Student: The target is a Eubacteriales protein of the glyoxalase/bleomycin resistance protein/dioxygenase superfamily: MITLKKMQHIGIIVPDAGLCAKWYIEHSGFKEKAEFHHEGSRVKFVYSADAGILCELIQRPQGSDDAQRAQLTGGWIDHIAYEVEDIEKEFETAKAEKLDIIEGIVEIPGFWEAGFQYFLVRSPGGEKVEYCKVL

The starting design is an 84-residue minibinder: LRELLEGIHRRNVTLGKLVAKSGTESDKKDLFNYLKNSFAAAGLKVPDESVQEVFELAYNHGDDPDVVEKAMEIVLKADEEANQ

Folding the sequences together gives this model.
Amino acid sequence: MITLKKMQHIGIIVPDAGLCAKWYIEHSGFKEKAEFHHEGSRVKFVYSADAGILCELIQRPQGSDDAQRAQLTGGWIDHIAYEVEDIEKEFETAKAEKLDIIEGIVEIPGFWEAGFQYFLVRSPGGEKVEYCKVL
Amino acid sequence: LRELLEGIHRRNVTLGKLVAKSGTESDKKDLFNYLKNSFAAAGLKVPDESVQEVFELAYNHGDDPDVVEKAMEIVLKADEEANQ
């Protein structure tokens, strides 16, 4: 059984990360938390301390399937990410339980202060579930 | 098609009002490109002049109850003329 520490963020595909972040800040009291670029995506994090929610606003590269869908029909919640204490241990647990691992473990040294690791599984419902560690 | 375009225009009106209130010049450029890319994704031929007109409609007149219909008329007329 994978042991969760806390919810870390909600990943949302959006047509424009800058404009959507501005909307969250203006109308829902979010504050800008961070911005990163990864594999051609622009990623903006906005945080609400009152709600205890971190949103990851993801703008995929122009011309990608996700970008075209977001431009035509609007964005969507792509995944929820849960922080774990020991990501290597939880990845071995996911393999032992034969979860549908679709990516991982990935390390992004440019995220946050000291980097970020994650792996992704797909639930039987089809949604992505992320298990992550802020380094 | 018409429902997709209506959604595009409603999102443009929301963002246009936001950019009018507190947007930078970079935000204006981003919204223009968002519109241009959205019309292209929908398969429409919309010249930059018409994209600019739609942007300005949301930016200057976002509270007009007819704004989405007016924006729709601009885009459909422009696409029709471009395909003549």

How does it sit?

Tutor: On the binder's first helix, Leu4 and Arg11 meet the target around Leu72, while Leu15, Leu18 and Lys21 line the target helix bearing Leu19, Lys22, Trp23 and Glu26. The binder's second helix also covers target Leu19 and reaches Pro15 and Gln62. Every structure and outcome here is a computed prediction, with no lab measurement behind it.

Student: Would the first step, D27I/S38Q, strengthen the grip?

Tutor: No, the predicted grip is far weaker. On the second helix, binder Asp27 pairs with target Lys22, and Ser38 grazes target Gln71. Isoleucine cannot keep that salt bridge, though either mutation could be responsible.

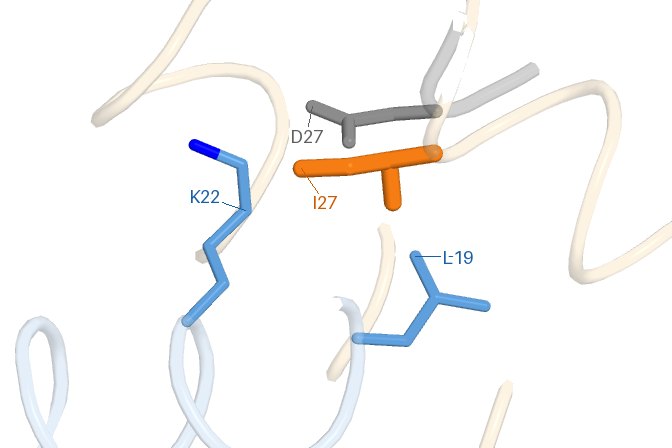
D27I overlaid on the earlier pose, with the old side chain gray, the new one orange, and target Leu19 and Lys22 blue. Dashes in these pictures mark polar contacts in a single prediction; a bond that most other predictions lack is treated as absent in the text.

Student: Tell me whether R11A/L15G gains or loses affinity.

Tutor: It loses much of its predicted affinity. Binder Arg11 hydrogen-bonds to the backbone of target Leu72, and Leu15 rests on target Leu19. Trimming both probably removes those holds, and glycine may also loosen the helix.

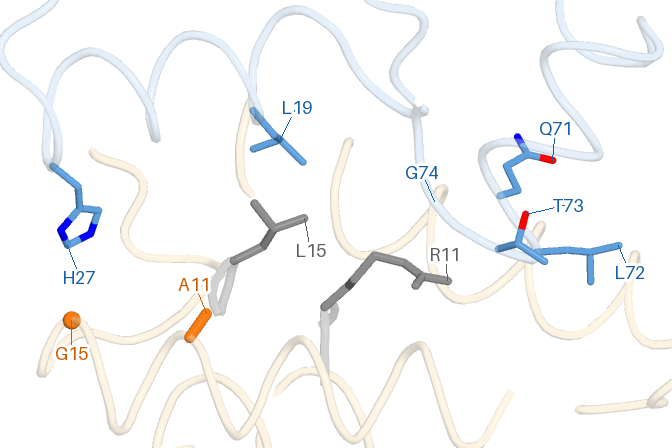
R11A/L15G on the earlier pose, with target Leu19, Leu72 and Gly74.

Student: Does R10K/D66E leave affinity intact?

Tutor: No, predicted affinity drops sharply. Both mutations preserve charge, and neither binder residue, in the first helix and a loop respectively, steadily touches the target beforehand. The contacts don't explain this loss.

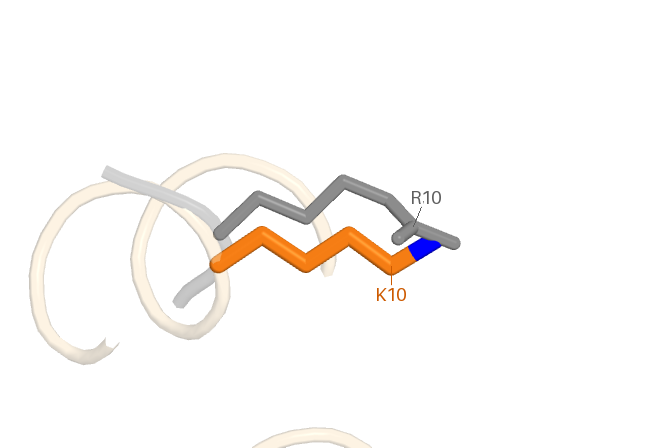
The binder's R10K mutation.

Student: Is L18R/D27Q a gain or a loss, in your view?

Tutor: A large predicted loss, with no convincing bound arrangement. Binder Leu18 lies against target Lys22, Trp23 and Glu26. Arginine would put positive charge near that lysine just as glutamine removes its salt bridge, so both may hurt.

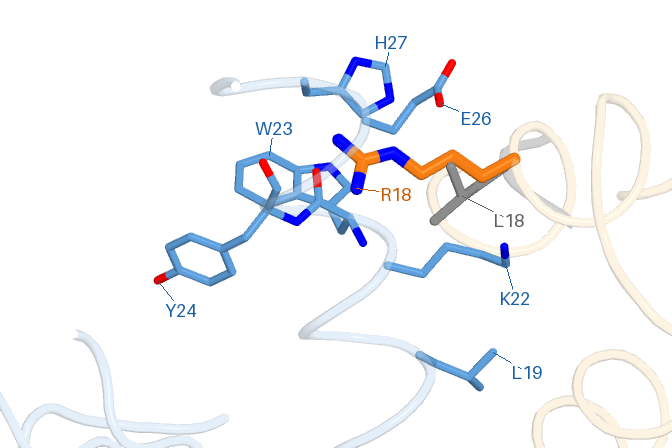
L18R on the earlier pose, with target Lys22, Trp23 and Glu26.

Student: Does A40E enhance binding?

Tutor: No, modelled binding is essentially unaltered. Neither side chain at this second-helix position holds a target contact. The starting design remains the current lead.

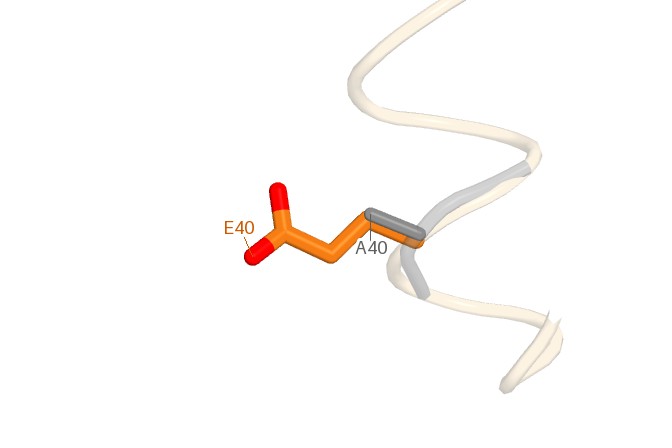
The binder's A40E mutation.

Student: Would L15F/A40E strengthen the grip?

Tutor: Yes, the predicted grip is far stronger, and this becomes the current lead. Binder Phe15 keeps leucine's contact with target Leu19 and adds Cys20, suggesting that the ring fills this hydrophobic patch better. Since A40E alone is neutral, L15F probably deserves the credit. Binder Arg11 gains a hydrogen bond to target Gln71's backbone, Ser22 another to target Lys22, and Asp30 a salt bridge to target Arg42, although binder Arg11 and Asp27 shed some packing.

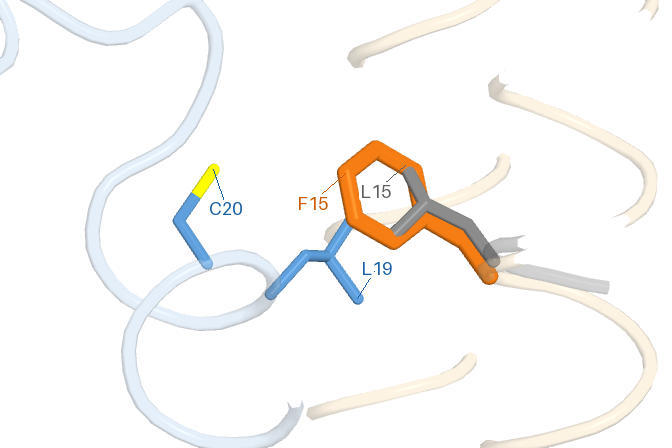
L15F beside target Leu19 and Cys20.

Student: Does D30Y/L31R gain or lose affinity?

Tutor: It is predicted to lose heavily. Both original second-helix residues lean on target Leu19. Tyrosine removes a charge close to target Asp16 but forfeits the bridge to target Arg42, while arginine brings charge to a greasy contact. Either cost could dominate.

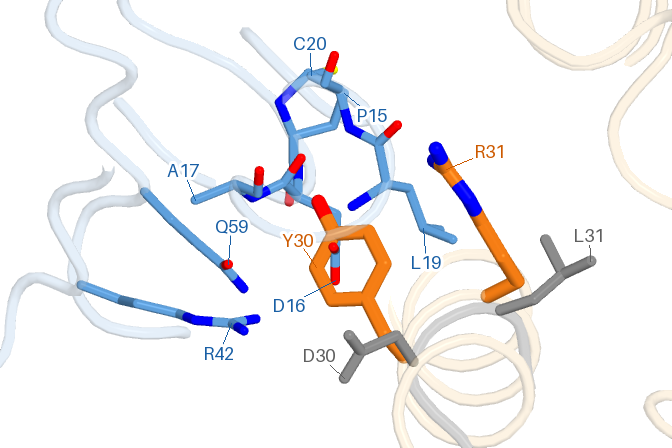
D30Y/L31R on the earlier pose, with target Asp16, Leu19 and Arg42.

Student: Does K29E leave affinity intact?

Tutor: Yes, predicted affinity is intact. This second-helix position has no lasting target contact with either charge, which may explain the tolerance. The mutation is not kept.

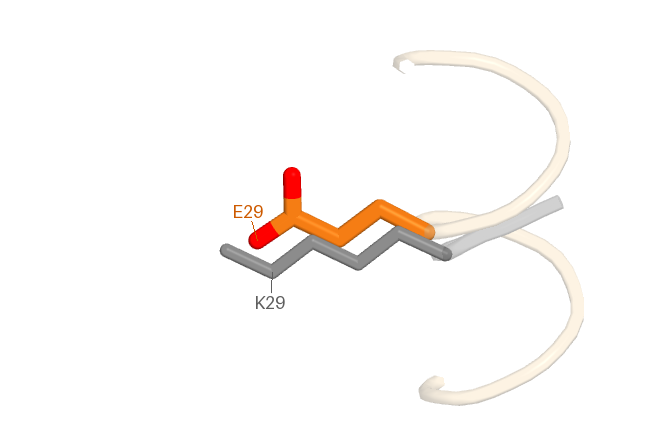
The binder's K29E mutation.

Student: Would you call F15V/V19I a gain or a loss?

Tutor: A large loss, by the prediction. Valine is probably too short to replace binder Phe15 against target Leu19 and Cys20. Binder Val19, also on the first helix, only brushes target Leu19, but enlarging it may contribute.

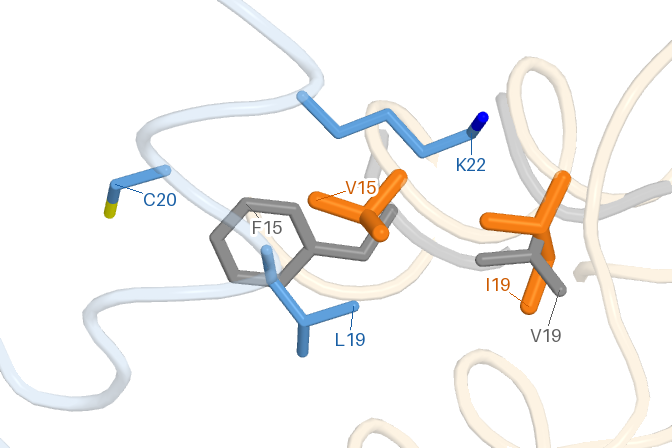
F15V/V19I with target Leu19, Cys20 and Lys22.

Student: Does G23Y/D27W enhance binding?

Tutor: No, it greatly reduces modelled binding. The binder's loop Gly23 skims target Lys22, the partner of binder Asp27. Two bulky rings may crowd that spot, and neither can form a salt bridge.

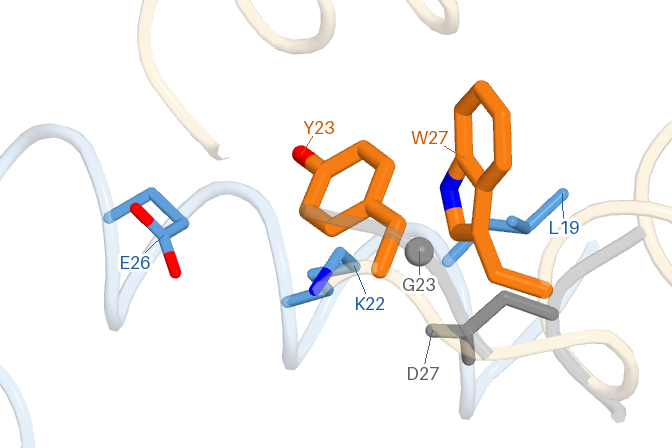
G23Y/D27W on the earlier pose, with target Leu19, Lys22 and Glu26.

Student: Would S22N/A41I tighten the grip?

Tutor: No, the computed grip is much weaker. In the binder's loop, Asn22 keeps one hydrogen bond to target Lys22 but loses the backbone one. On the second helix, Ile41 adds target Gln71 to alanine's contacts with Gln68 and Leu72, while binder Asp30 slips off target Leu19. The added bulk may shift the fit, but neither mutation is isolated.

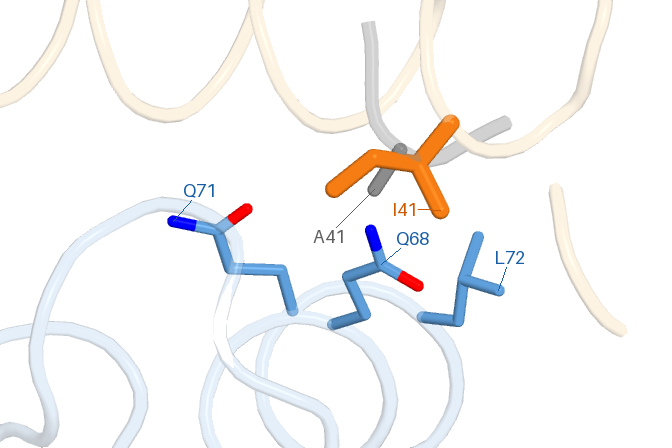
A41I with target Gln68, Gln71 and Leu72.

Student: Tell me whether H9I/F15M gains or loses affinity.

Tutor: It loses predicted affinity. Binder Met15 touches target Leu19 but misses Cys20, and the bridge to target Arg42 disappears. That fits a preference for the ring, although binder position 9, off the interface in both designs, could matter too.

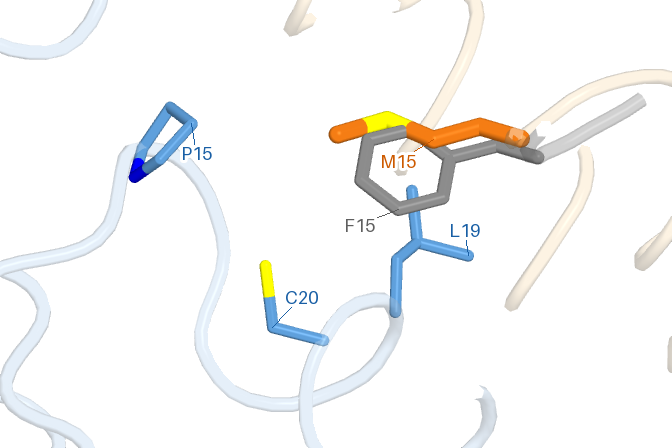
F15M with target Pro15, Leu19 and Cys20.

Student: Does L18M leave affinity unchanged?

Tutor: No, predicted affinity actually increases, making this the current lead. Binder Met18 retains target Lys22 and Trp23 and trades Glu26 for Leu19. Its flexible, unbranched chain plausibly settles better onto that hydrophobic surface. Binder Asp30 also comes against target Asp16.

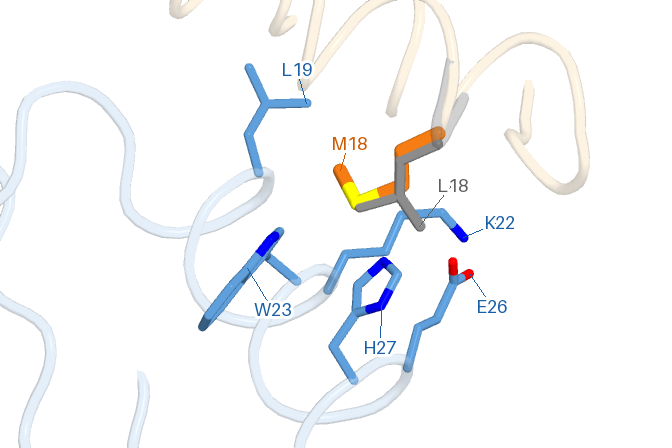
L18M with target Leu19, Lys22, Trp23 and Glu26.

Student: Is L4I a gain or a loss?

Tutor: Seemingly a wash in the prediction, so Leu4 stays. Either side chain touches target Leu72, though in the variant binder Arg11 loses its hydrogen bond to that residue.

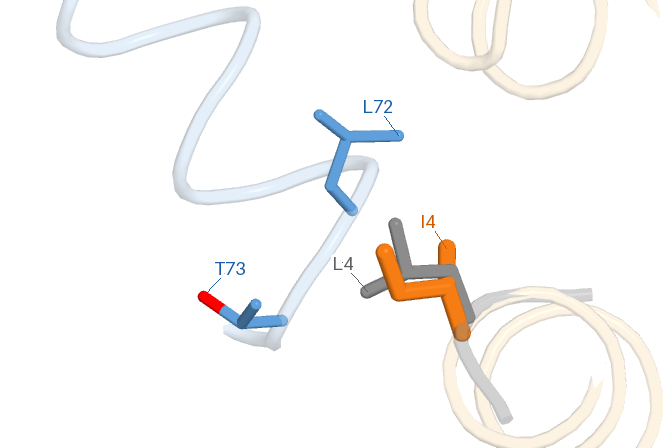
L4I beside target Leu72 and Thr73.

Student: Does R11L enhance binding?

Tutor: No, expected binding falls steeply. Binder Arg11 hydrogen-bonds to the backbone of target Gln71 and Leu72, whereas leucine makes no stable contact. This single mutation suggests that the site needs a long hydrogen-bond donor. A new backbone hydrogen bond between binder Ala41 and target Gln68 does not compensate.

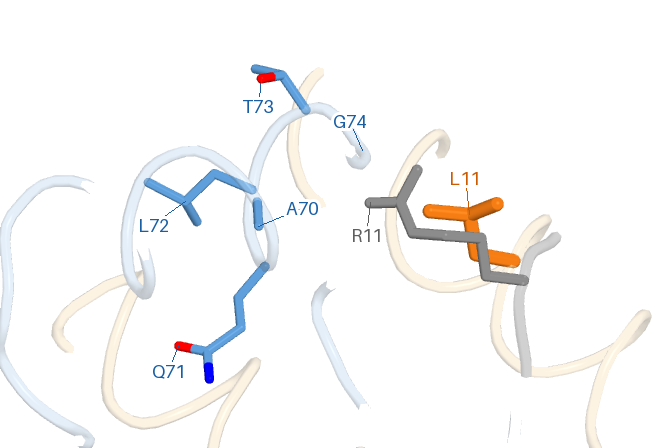
R11L with target Gln71, Leu72, Thr73 and Gly74.

Student: Would N12Q/A58L strengthen the grip?

Tutor: Yes, it strengthens predicted binding, and both mutations join the current lead. Neither position, on the first and third helices, steadily contacts the target before or after, so the effect is presumably indirect. Binder Ile8, Arg11 and Tyr34 gain contacts with target Leu72, Thr73 and Asp16 respectively, while binder Asp30 and Ala41 lose some packing.

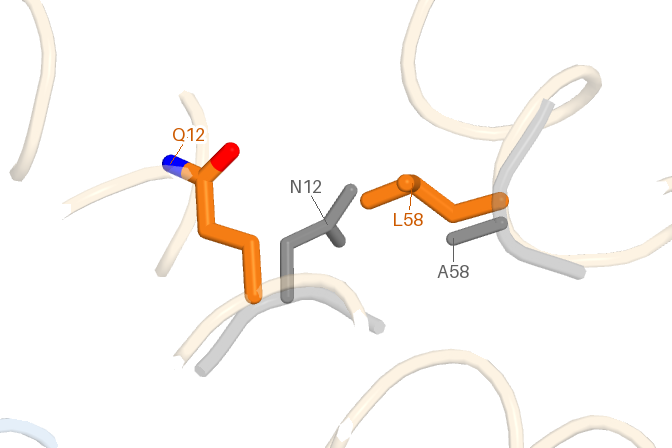
The binder's N12Q/A58L mutations.

Student: Does I8L/N37L gain or lose affinity?

Tutor: It loses computed affinity. Binder position 8 still meets target Leu72, position 37 still meets target Gln62, and binder Glu40 even adds a hydrogen bond to that glutamine. The contacts offer no clear cause.

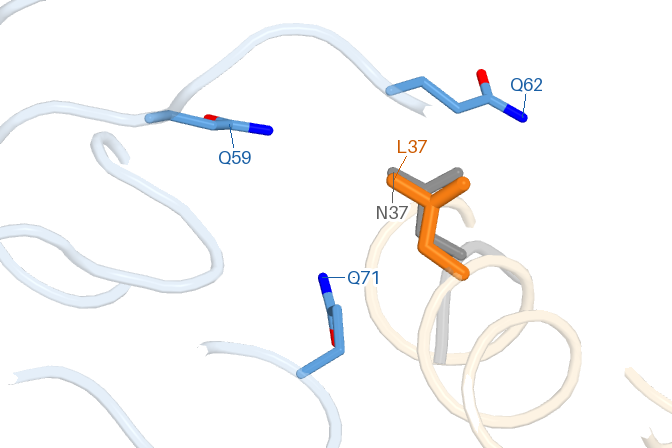
N37L with target Gln59, Gln62 and Gln71.

Student: Does R11Q/N37E leave affinity intact?

Tutor: No, predicted affinity plunges, and no reliable placement emerges. Glutamine probably cannot match binder Arg11's reach to the target backbone, while glutamate introduces charge beside target Gln62. The first echoes R11L, but both may count.

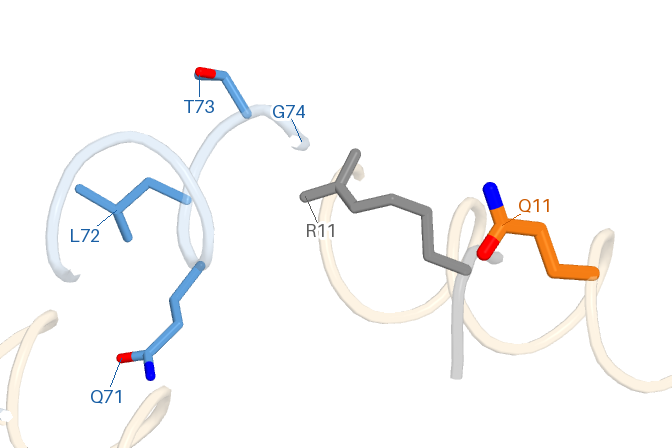
R11Q on the earlier pose, with target Gln71, Leu72, Thr73 and Gly74.

Student: In your view, is D30Y/S38T a gain or a loss?

Tutor: A large modelled loss. Tyrosine again removes the bridge to target Arg42, and threonine adds a branch where binder Ser38 grazes target Gln71. Both steps containing D30Y fare badly, though neither tests it alone.

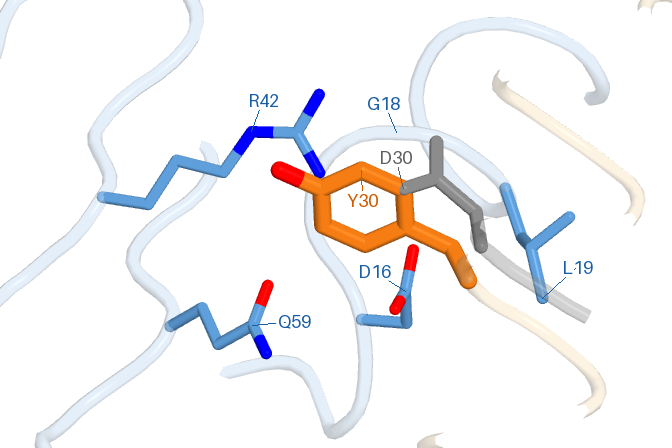
D30Y on the earlier pose, with target Asp16, Leu19 and Arg42.

Student: Which design is best overall?

Tutor: The one carrying N12Q/L15F/L18M/A40E/A58L, confidently modelled and predicted to bind far better than the start: LRELLEGIHRRQVTFGKMVAKSGTESDKKDLFNYLKNSFEAAGLKVPDESVQEVFELLYNHGDDPDVVEKAMEIVLKADEEANQ

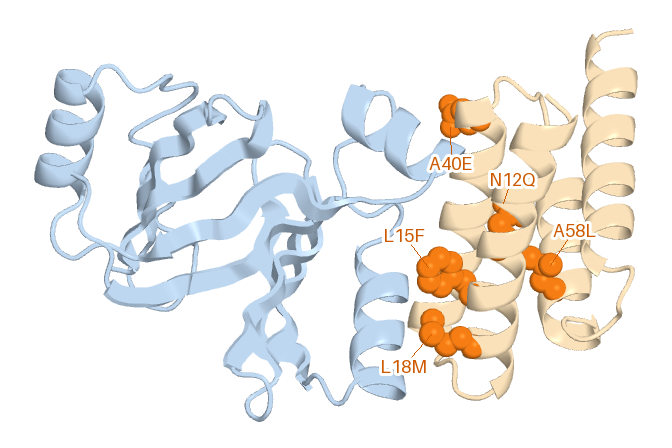
The final complex, with the target pale blue, the binder pale orange and the mutated side chains as orange spheres.

Student: What does this target want from a binder?

Tutor: The predictions favor hydrophobic cover around target Leu19, with an aromatic ring at binder position 15 reaching target Cys20 and a flexible methionine at 18 against target Trp23. They also favor binder Arg11 bonding to the backbone of target Gln71 and Leu72, with nonpolar binder residues 4 and 8 nearby.

Paired mutations give less certain support for keeping binder Asp27 and Ser22 by target Lys22, binder Asp30 opposite target Arg42, and the binder's Gln12 and Leu58 together. The predictions argue against shortening Arg11, shrinking Phe15 or trading those aspartates for uncharged side chains. Glutamate is tolerated at binder positions 29 and 40, but even conservative mutations away from the interface cannot be assumed harmless.